# Nanobody substitutions against a Caballeronia sensor kinase

The target was a two-component regulator histidine sensor kinase from Caballeronia, possibly a single domain of it.

Target sequence: MMFLFVEDDENVAAAFAELAASLGHRADIARTGGEALQMAGQTRYDTVFMDIGLPDMDGRKLCEYIRCAGASNDACIVAVTGNQDFDAATSVQFDGCLRKPVTASQLTGTIDRC

Starting nanobody, the first reference: QVQLQESGGGLVQPGGSLRLSCAASGFIFDHYGMSWVRQAPGEGREWVSDITRFGRKTYYADSVKGRFTIARDNVKNTLYLLMDSLKSDDTAVYYCARSFFDPDFSPVFDYWGQGTQVTVSS

In silico complex, binder last:
């Protein structure tokens, strides 16, 4: 499968790409919402994983933009949040939500739900 | 404002069939996953089925698997539940709900319809 991971922390992004590769998938990394829009507009991703708090825009707005137009408009879009309690009010715009750090079981479970 | 309106319930004999509909308005329908949830008399709400935004994947509770089919029409903004081989245990108020999954991969529902009654009795 083809994933887009939207994360500004280089170590977190590299860890996700390595996890995806170990499960036989490909992952592209965007470090900003603007990068993610360009990449998702040009490449069809099966699933987009994104932090809600991106450095240049709200991840909820990014979700709206991706869904409205471009090559990835039918992608499954999953929020990735910190270790805090799940917040349904901030997550309702996404197809689902995961907690950091993303594990192999969470990635597999997301694929099954998407 | 989000509105979900269920219809198509009624009285049916065991072994019978029904089709439920849920008309959606006030939001972009194909941006959201949808679910059916039911509540039998004196019971809590029980998840029945999920469907993804474009209908590519469907999920069913074990109690209805093989008998119920969830479907959606994103042109008409309508969710459906096709119920076959109905049993008395299927008697409940059926709700459609807007849904996404949480970190435990359980459905979370942020808006609910008013429900439609399904009664299966001999």
């Amino acid at each position: 499968m083809m994933f887009l991971f939207v994360e500004d922390d280089e170590n977190v992004a590299a860890a996700f790409a390595e996890l995806a590769a170990s499960l036989g998938h490909r992952a592209d990394i965007a470090r900003t919402g603007g990068e993610a829009l360009q990449m998702a507009g040009q490449t069809r991703y099966d699933t987009v994983f994104m932090d809600i708090g991106l450095p240049d825009m709200d991840g909820r707005k990014l979700c709206e933009y991706i869904r409205c137009a471009g090559a990835s408009n039918d992608a499954c879009i999953v929020a990735v949040t910190g270790n805090q309690d799940f917040d349904a009010a901030t997550s309702v715009q996404f197809d689902g939500c995961l907690r950091k750090p993303v594990t192999a079981s969470q990635l597999t479970g997301t694929i099954d739900r998407c | 404002q989000v509105q979900l309106q269920e219809s198509g319930g009624g009285l049916v004999q065991p072994g019978g069939s029904l089709r439920l509909s849920c008309a959606a308005s006030g939001f972009i329908f194909d941006h959201y996953g949808m679910s059916w949830v039911r509540q039998a008399p004196g019971e809590g709400r029980e998840w029945v089925s999920d469907i993804t935004r474009f209908g590519r994947k469907t999920y069913y509770a074990d109690s209805v698997k093989g008998r119920f089919t969830i479907a959606r029409d994103n042109v008409k903004n309508t969710l459906y539940l096709l119920m076959d081989s109905l049993k008395s245990d299927d008697t409940a108020v059926y709700y459609c709900a807007r849904s996404f999954f949480d970190p435990d991969f359980s459905p979370v529902f942020d808006y609910w319809g008013q429900g439609t009654q399904v009664t299966v009795s001999s």

Every binding call here was computed from a predicted structure, and nothing was measured.

## Mutant 1: F101W, P103S

According to the prediction, the F101W/P103S mutant bound better than the reference. In CDR3, W101 kept the phenylalanine's packing and its backbone pairing with target D95 and C97. It added packing against target C97 and L98 and a hydrogen bond to the D95 backbone. S103 traded proline's packing for a backbone hydrogen bond with target C97, plausibly using the NH that proline lacks. Either substitution could have driven the gain, and both were carried forward.

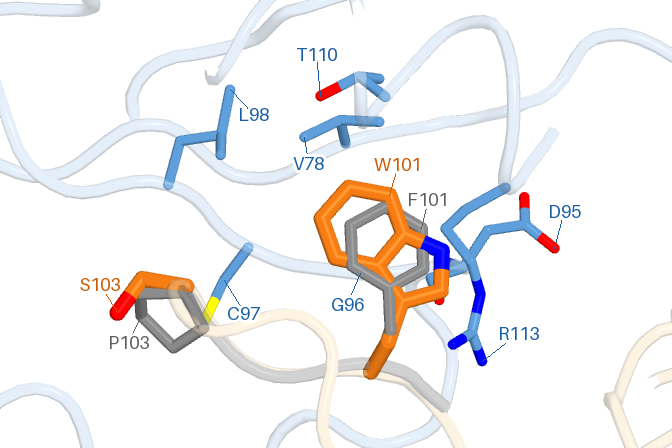
F101W and P103S, with old side chains gray, new ones orange and target residues, including D95, C97 and L98, blue. Here and below, any dashes link polar atoms that lie close in one sampled model; only those that persist from model to model count as bonds in the text.

## Mutant 2: F105H

Of the reference and the F105H mutant, the better predicted binder was by far the reference. F105 in CDR3 had rested against target L98 and the helix residues Q106, G109, T110 and R113. The mutant could not be placed reliably, suggesting that a smaller, more polar ring suited this patch poorly.

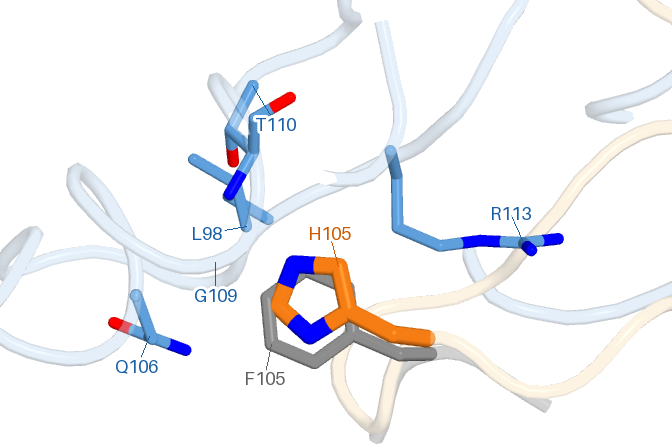
F105H with target L98, Q106, G109, T110 and R113.

## Mutant 3: Y59W

The call for Y59W was that predicted binding went up. In CDR2, the tyrosine's hydrogen bonds to the backbone of target D112 and R113 disappeared, while packing on R113 remained. The broader indole may have covered that arginine better. Binder D102 also regained contact with target F86, and W59 joined the reference.

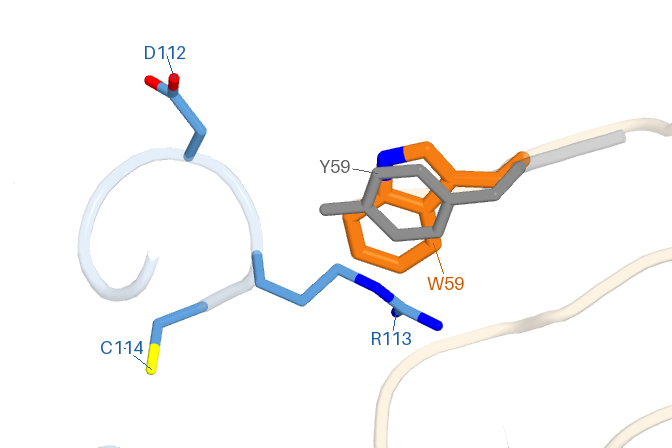
Y59W with target D112, R113 and C114.

## Mutant 4: K57I, W59Y

Against the reference, K57I with W59Y was predicted to give a far poorer binder. I57 lay against target R113 and C114 but lacked the lysine's hydrogen bonds to the I111 and D112 backbone. Y59 bonded to the target D112 backbone, and binder D102 lost its contact with target F86 and salt bridge with R99. Undoing Y59W probably contributed, leaving the cost of K57I unresolved.

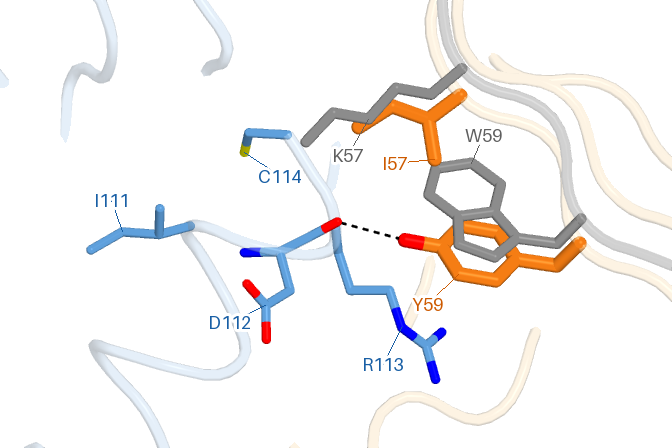
K57I and W59Y with target I111, D112, R113 and C114.

## Mutant 5: T52R

With T52R, predicted affinity was diminished versus the reference. T52 in CDR2 had made no lasting contact, whereas arginine hydrogen-bonded to the backbone of target D74 and C114. Meanwhile, binder R53 lost its bond to target A75, and binder K57 its bonds to target I111 and D112. The long cation may have fitted awkwardly among these positively charged neighbours.

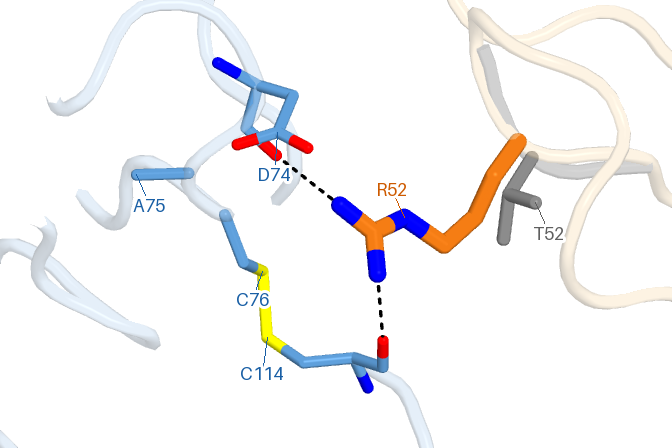
T52R with target D74, A75, C76 and C114.

## Mutant 6: F100L, V108L

Under F100L and V108L, the modelled interaction was about as strong as before. The smaller L100 retained target F86, V92 and G96 but released A88, S91 and D95, while L108 reached target F86 and A88. Binder D102 and F105 lost contact with target F86 and L98, respectively. Gains and losses in CDR3 packing may have cancelled, and neither substitution was kept.

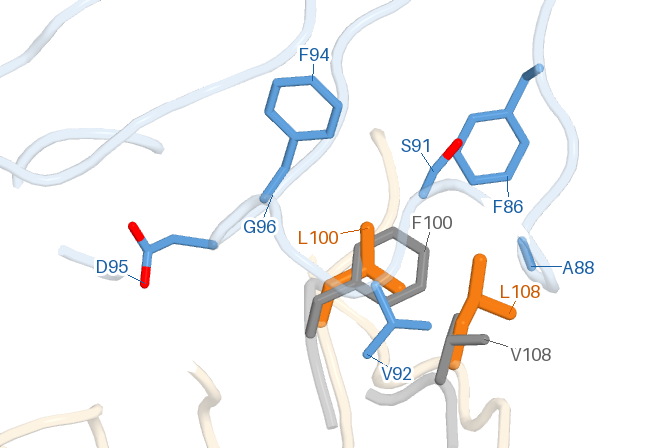
F100L and V108L with target F86, A88, V92 and G96.

## Mutant 7: R56K, W59Y, D102N, S103P

The prediction had the R56K/W59Y/D102N/S103P mutant binding far worse than the reference. K56 preserved the salt bridge with target D74, and Y59 recovered its earlier hydrogen bonds. Neutral N102 gave up the salt bridge with target R99 and packing on F86, while P103 exchanged the backbone bond with target C97 for packing. The reversions at 59 and 103 were plausible culprits, but no substitution was isolated.

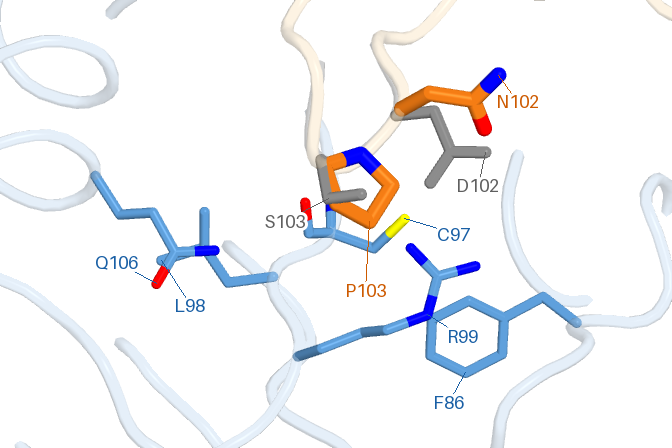
S103P and D102N with target F86, C97, L98 and R99.

## Mutant 8: Y32I, R98F

Between the reference and the Y32I/R98F mutant, the better modelled binder was the reference. Y32 in CDR1 had touched target V92 and Q93, but I32 reached only V92, which binder F98 now also leaned on. Binder F100 shifted from target V92 to F94, and binder K57 lost its hydrogen bonds as W59 gained one. Extra hydrophobic bulk around target V92 apparently displaced existing packing.

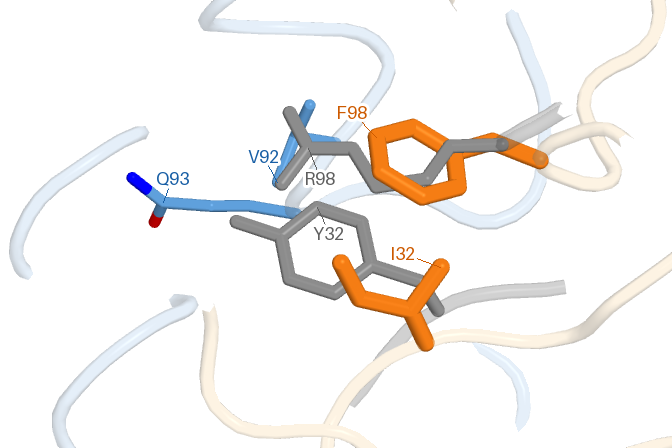
Y32I and R98F with target V92 and Q93.

## Mutant 9: Y32R, R56L, W101Y, S103N

For Y32R, R56L, W101Y and S103N together, computed binding was sharply down. No dependable complex emerged, so the new contacts were unknown. Leucine could not replace the R56 salt bridge with target D74, and tyrosine may have fitted the W101 site less well.

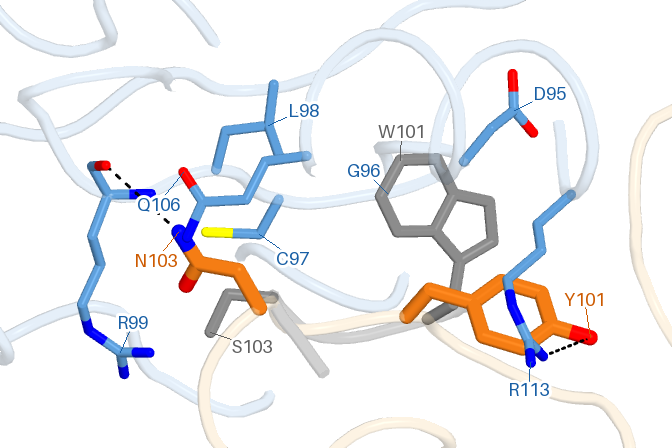
W101Y and S103N with target D95, G96, C97 and L98.

## Mutant 10: T52R, R53H, F54L, D102N

Relative to the reference, T52R, R53H, F54L and D102N were predicted to make a better binder. R52, although near target R67, formed salt bridges with target D74 and D95, bonded to the D74 and A75 backbone and touched C76. H53 kept contact with target R67 and the N73 backbone without arginine's like charge, and also met target D74. L54 covered target N73 as well as D74, while N102 lost its hold on target F86 and R99.

T52R alone had been unfavourable, and binder K57 lost the same bonds both times. Replacing R53 may therefore have freed R52 to engage the aspartates, although this was not tested separately. All four substitutions entered the reference.

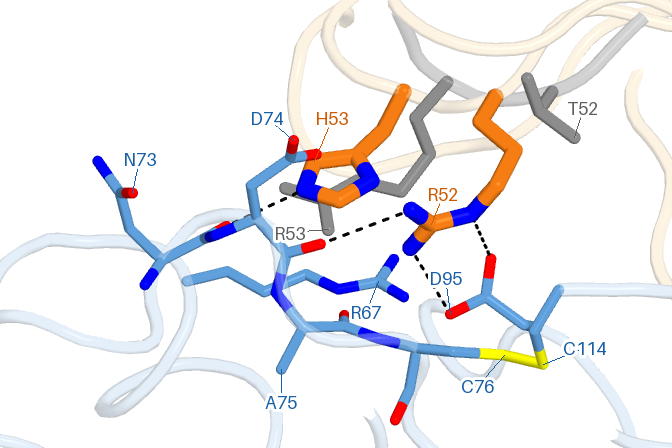
R53H and T52R with target R67, N73, D74 and D95.

## Mutant 11: H53E

Expected affinity for H53E was greatly diminished versus the reference. H53 had sat against target R67 and D74, and the mutant had no credible binding geometry. Glutamate might have paired with R67, but repulsion from D74 and loss of the ring's packing probably mattered more.

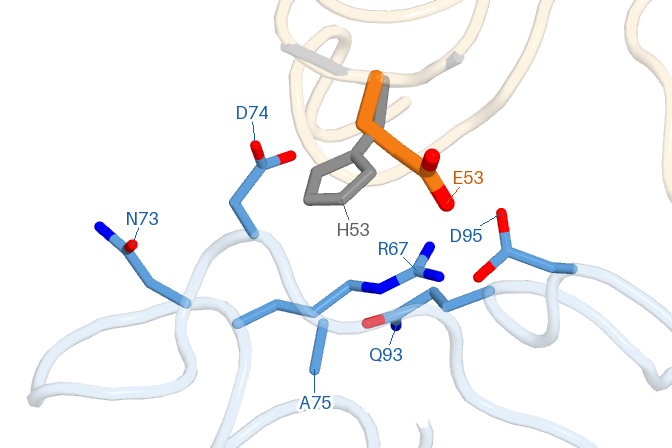
H53E laid onto the reference pose, with target R67, N73, D74 and D95.

## Mutant 12: H31Q, H53N, W59D, W101E

Under H31Q, H53N, W59D and W101E, the predicted interaction was strongly disfavoured. The nanobody's placement became uncertain. Both histidines had packed against target R67, and both tryptophans against target R113. Removing these rings, and putting a carboxylate where W101 had met target V78, L98 and acidic D95, offered a likely explanation.

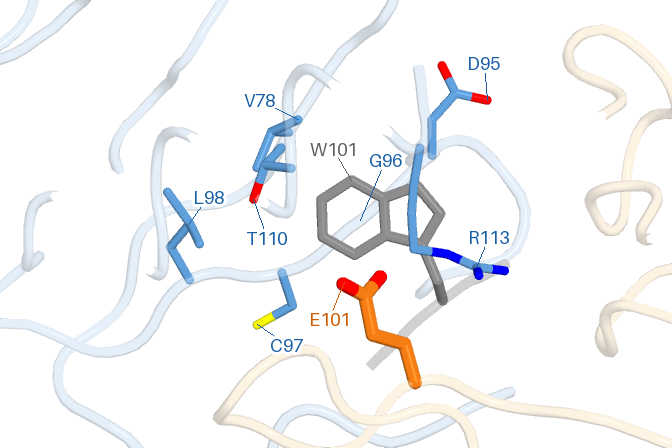
W101E with target V78, D95, L98 and R113.

## Mutant 13: Y32H, R52W, H53E, S103T

As modelled, the Y32H/R52W/H53E/S103T mutant bound far worse than the reference. It yielded no trustworthy pose. H53E had done as much by itself, and tryptophan could not supply the R52 salt bridges to target D74 and D95, so little could be learned about Y32H or S103T.

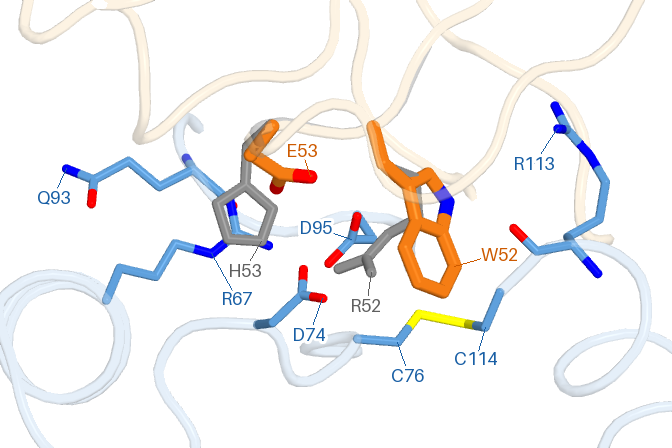
R52W and H53E laid onto the reference pose, with target R67, D74, C76 and D95.

## Mutant 14: D50W, R52H, W59M, F105T

Of the reference and the D50W/R52H/W59M/F105T mutant, the reference was much the better predicted binder. Binder D50, W59 and F105 had surrounded target R113 with a salt bridge and aromatic packing. Changing them all, along with the salt-bridging R52, probably explained why no convincing complex formed.

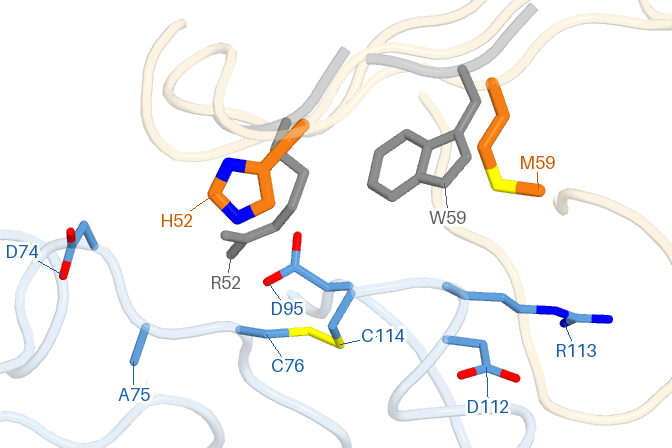
R52H and W59M with target D74, D95, D112 and R113.

## Mutant 15: I28L

The call for I28L was that computed binding stayed roughly flat. In CDR1, isoleucine had only grazed target E64, whereas leucine settled against it. A nonpolar contact with this charged helix residue seemed to offer little, and I28 stayed.

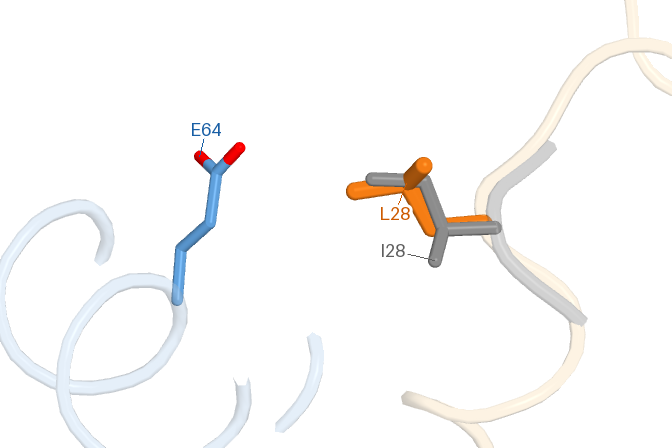
I28L with target E64.

## Mutant 16: R52L, W101S

Against the reference, R52L with W101S was expected to leave a far poorer binder. The bound arrangement was unresolved. Leucine lacked the charge to pair with target D74 and D95, and serine was presumably too small to span target V78, L98 and T110. Their separate costs were unknown.

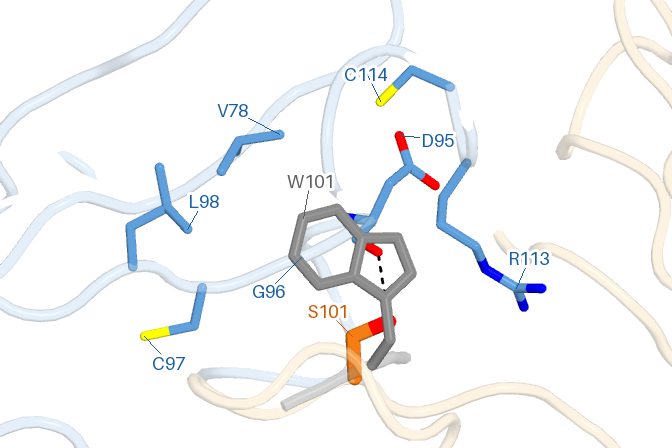
W101S with target V78, D95, L98 and R113.

## The resulting design and what the target wanted

Mutant 10 was the best overall, carrying T52R, R53H, F54L, Y59W, F101W, D102N and P103S. It was predicted to bind far better than the start, with moderate confidence in its modelled interface.

Final sequence: QVQLQESGGGLVQPGGSLRLSCAASGFIFDHYGMSWVRQAPGEGREWVSDIRHLGRKTWYADSVKGRFTIARDNVKNTLYLLMDSLKSDDTAVYYCARSFWNSDFSPVFDYWGQGTQVTVSS

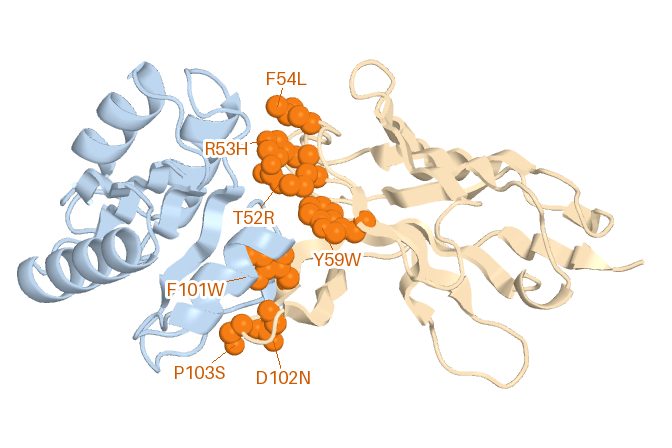
The final complex, with the target pale blue, the binder pale orange and side chains differing from the start as orange spheres.

The predictions favoured a CDR3 whose backbone at 101 and 103 paired with the target around D95 and C97. Large aromatics accompanied that pairing: W101 against target V78, L98 and T110, and F105 along the neighbouring helix. In CDR2, they favoured tryptophan at 59 against target R113, which also formed a salt bridge with binder D50. Arginine at 52 suited target D74 and D95, but was favoured only in the combination with H53, L54 and N102.

Leucine was tolerated at binder position 28, and at 100 and 108 together, without a predicted gain. The predictions argued against glutamate at 53, histidine at 105, adding R52 beside R53, pairing Y32I with R98F, and combinations that removed W59 or W101.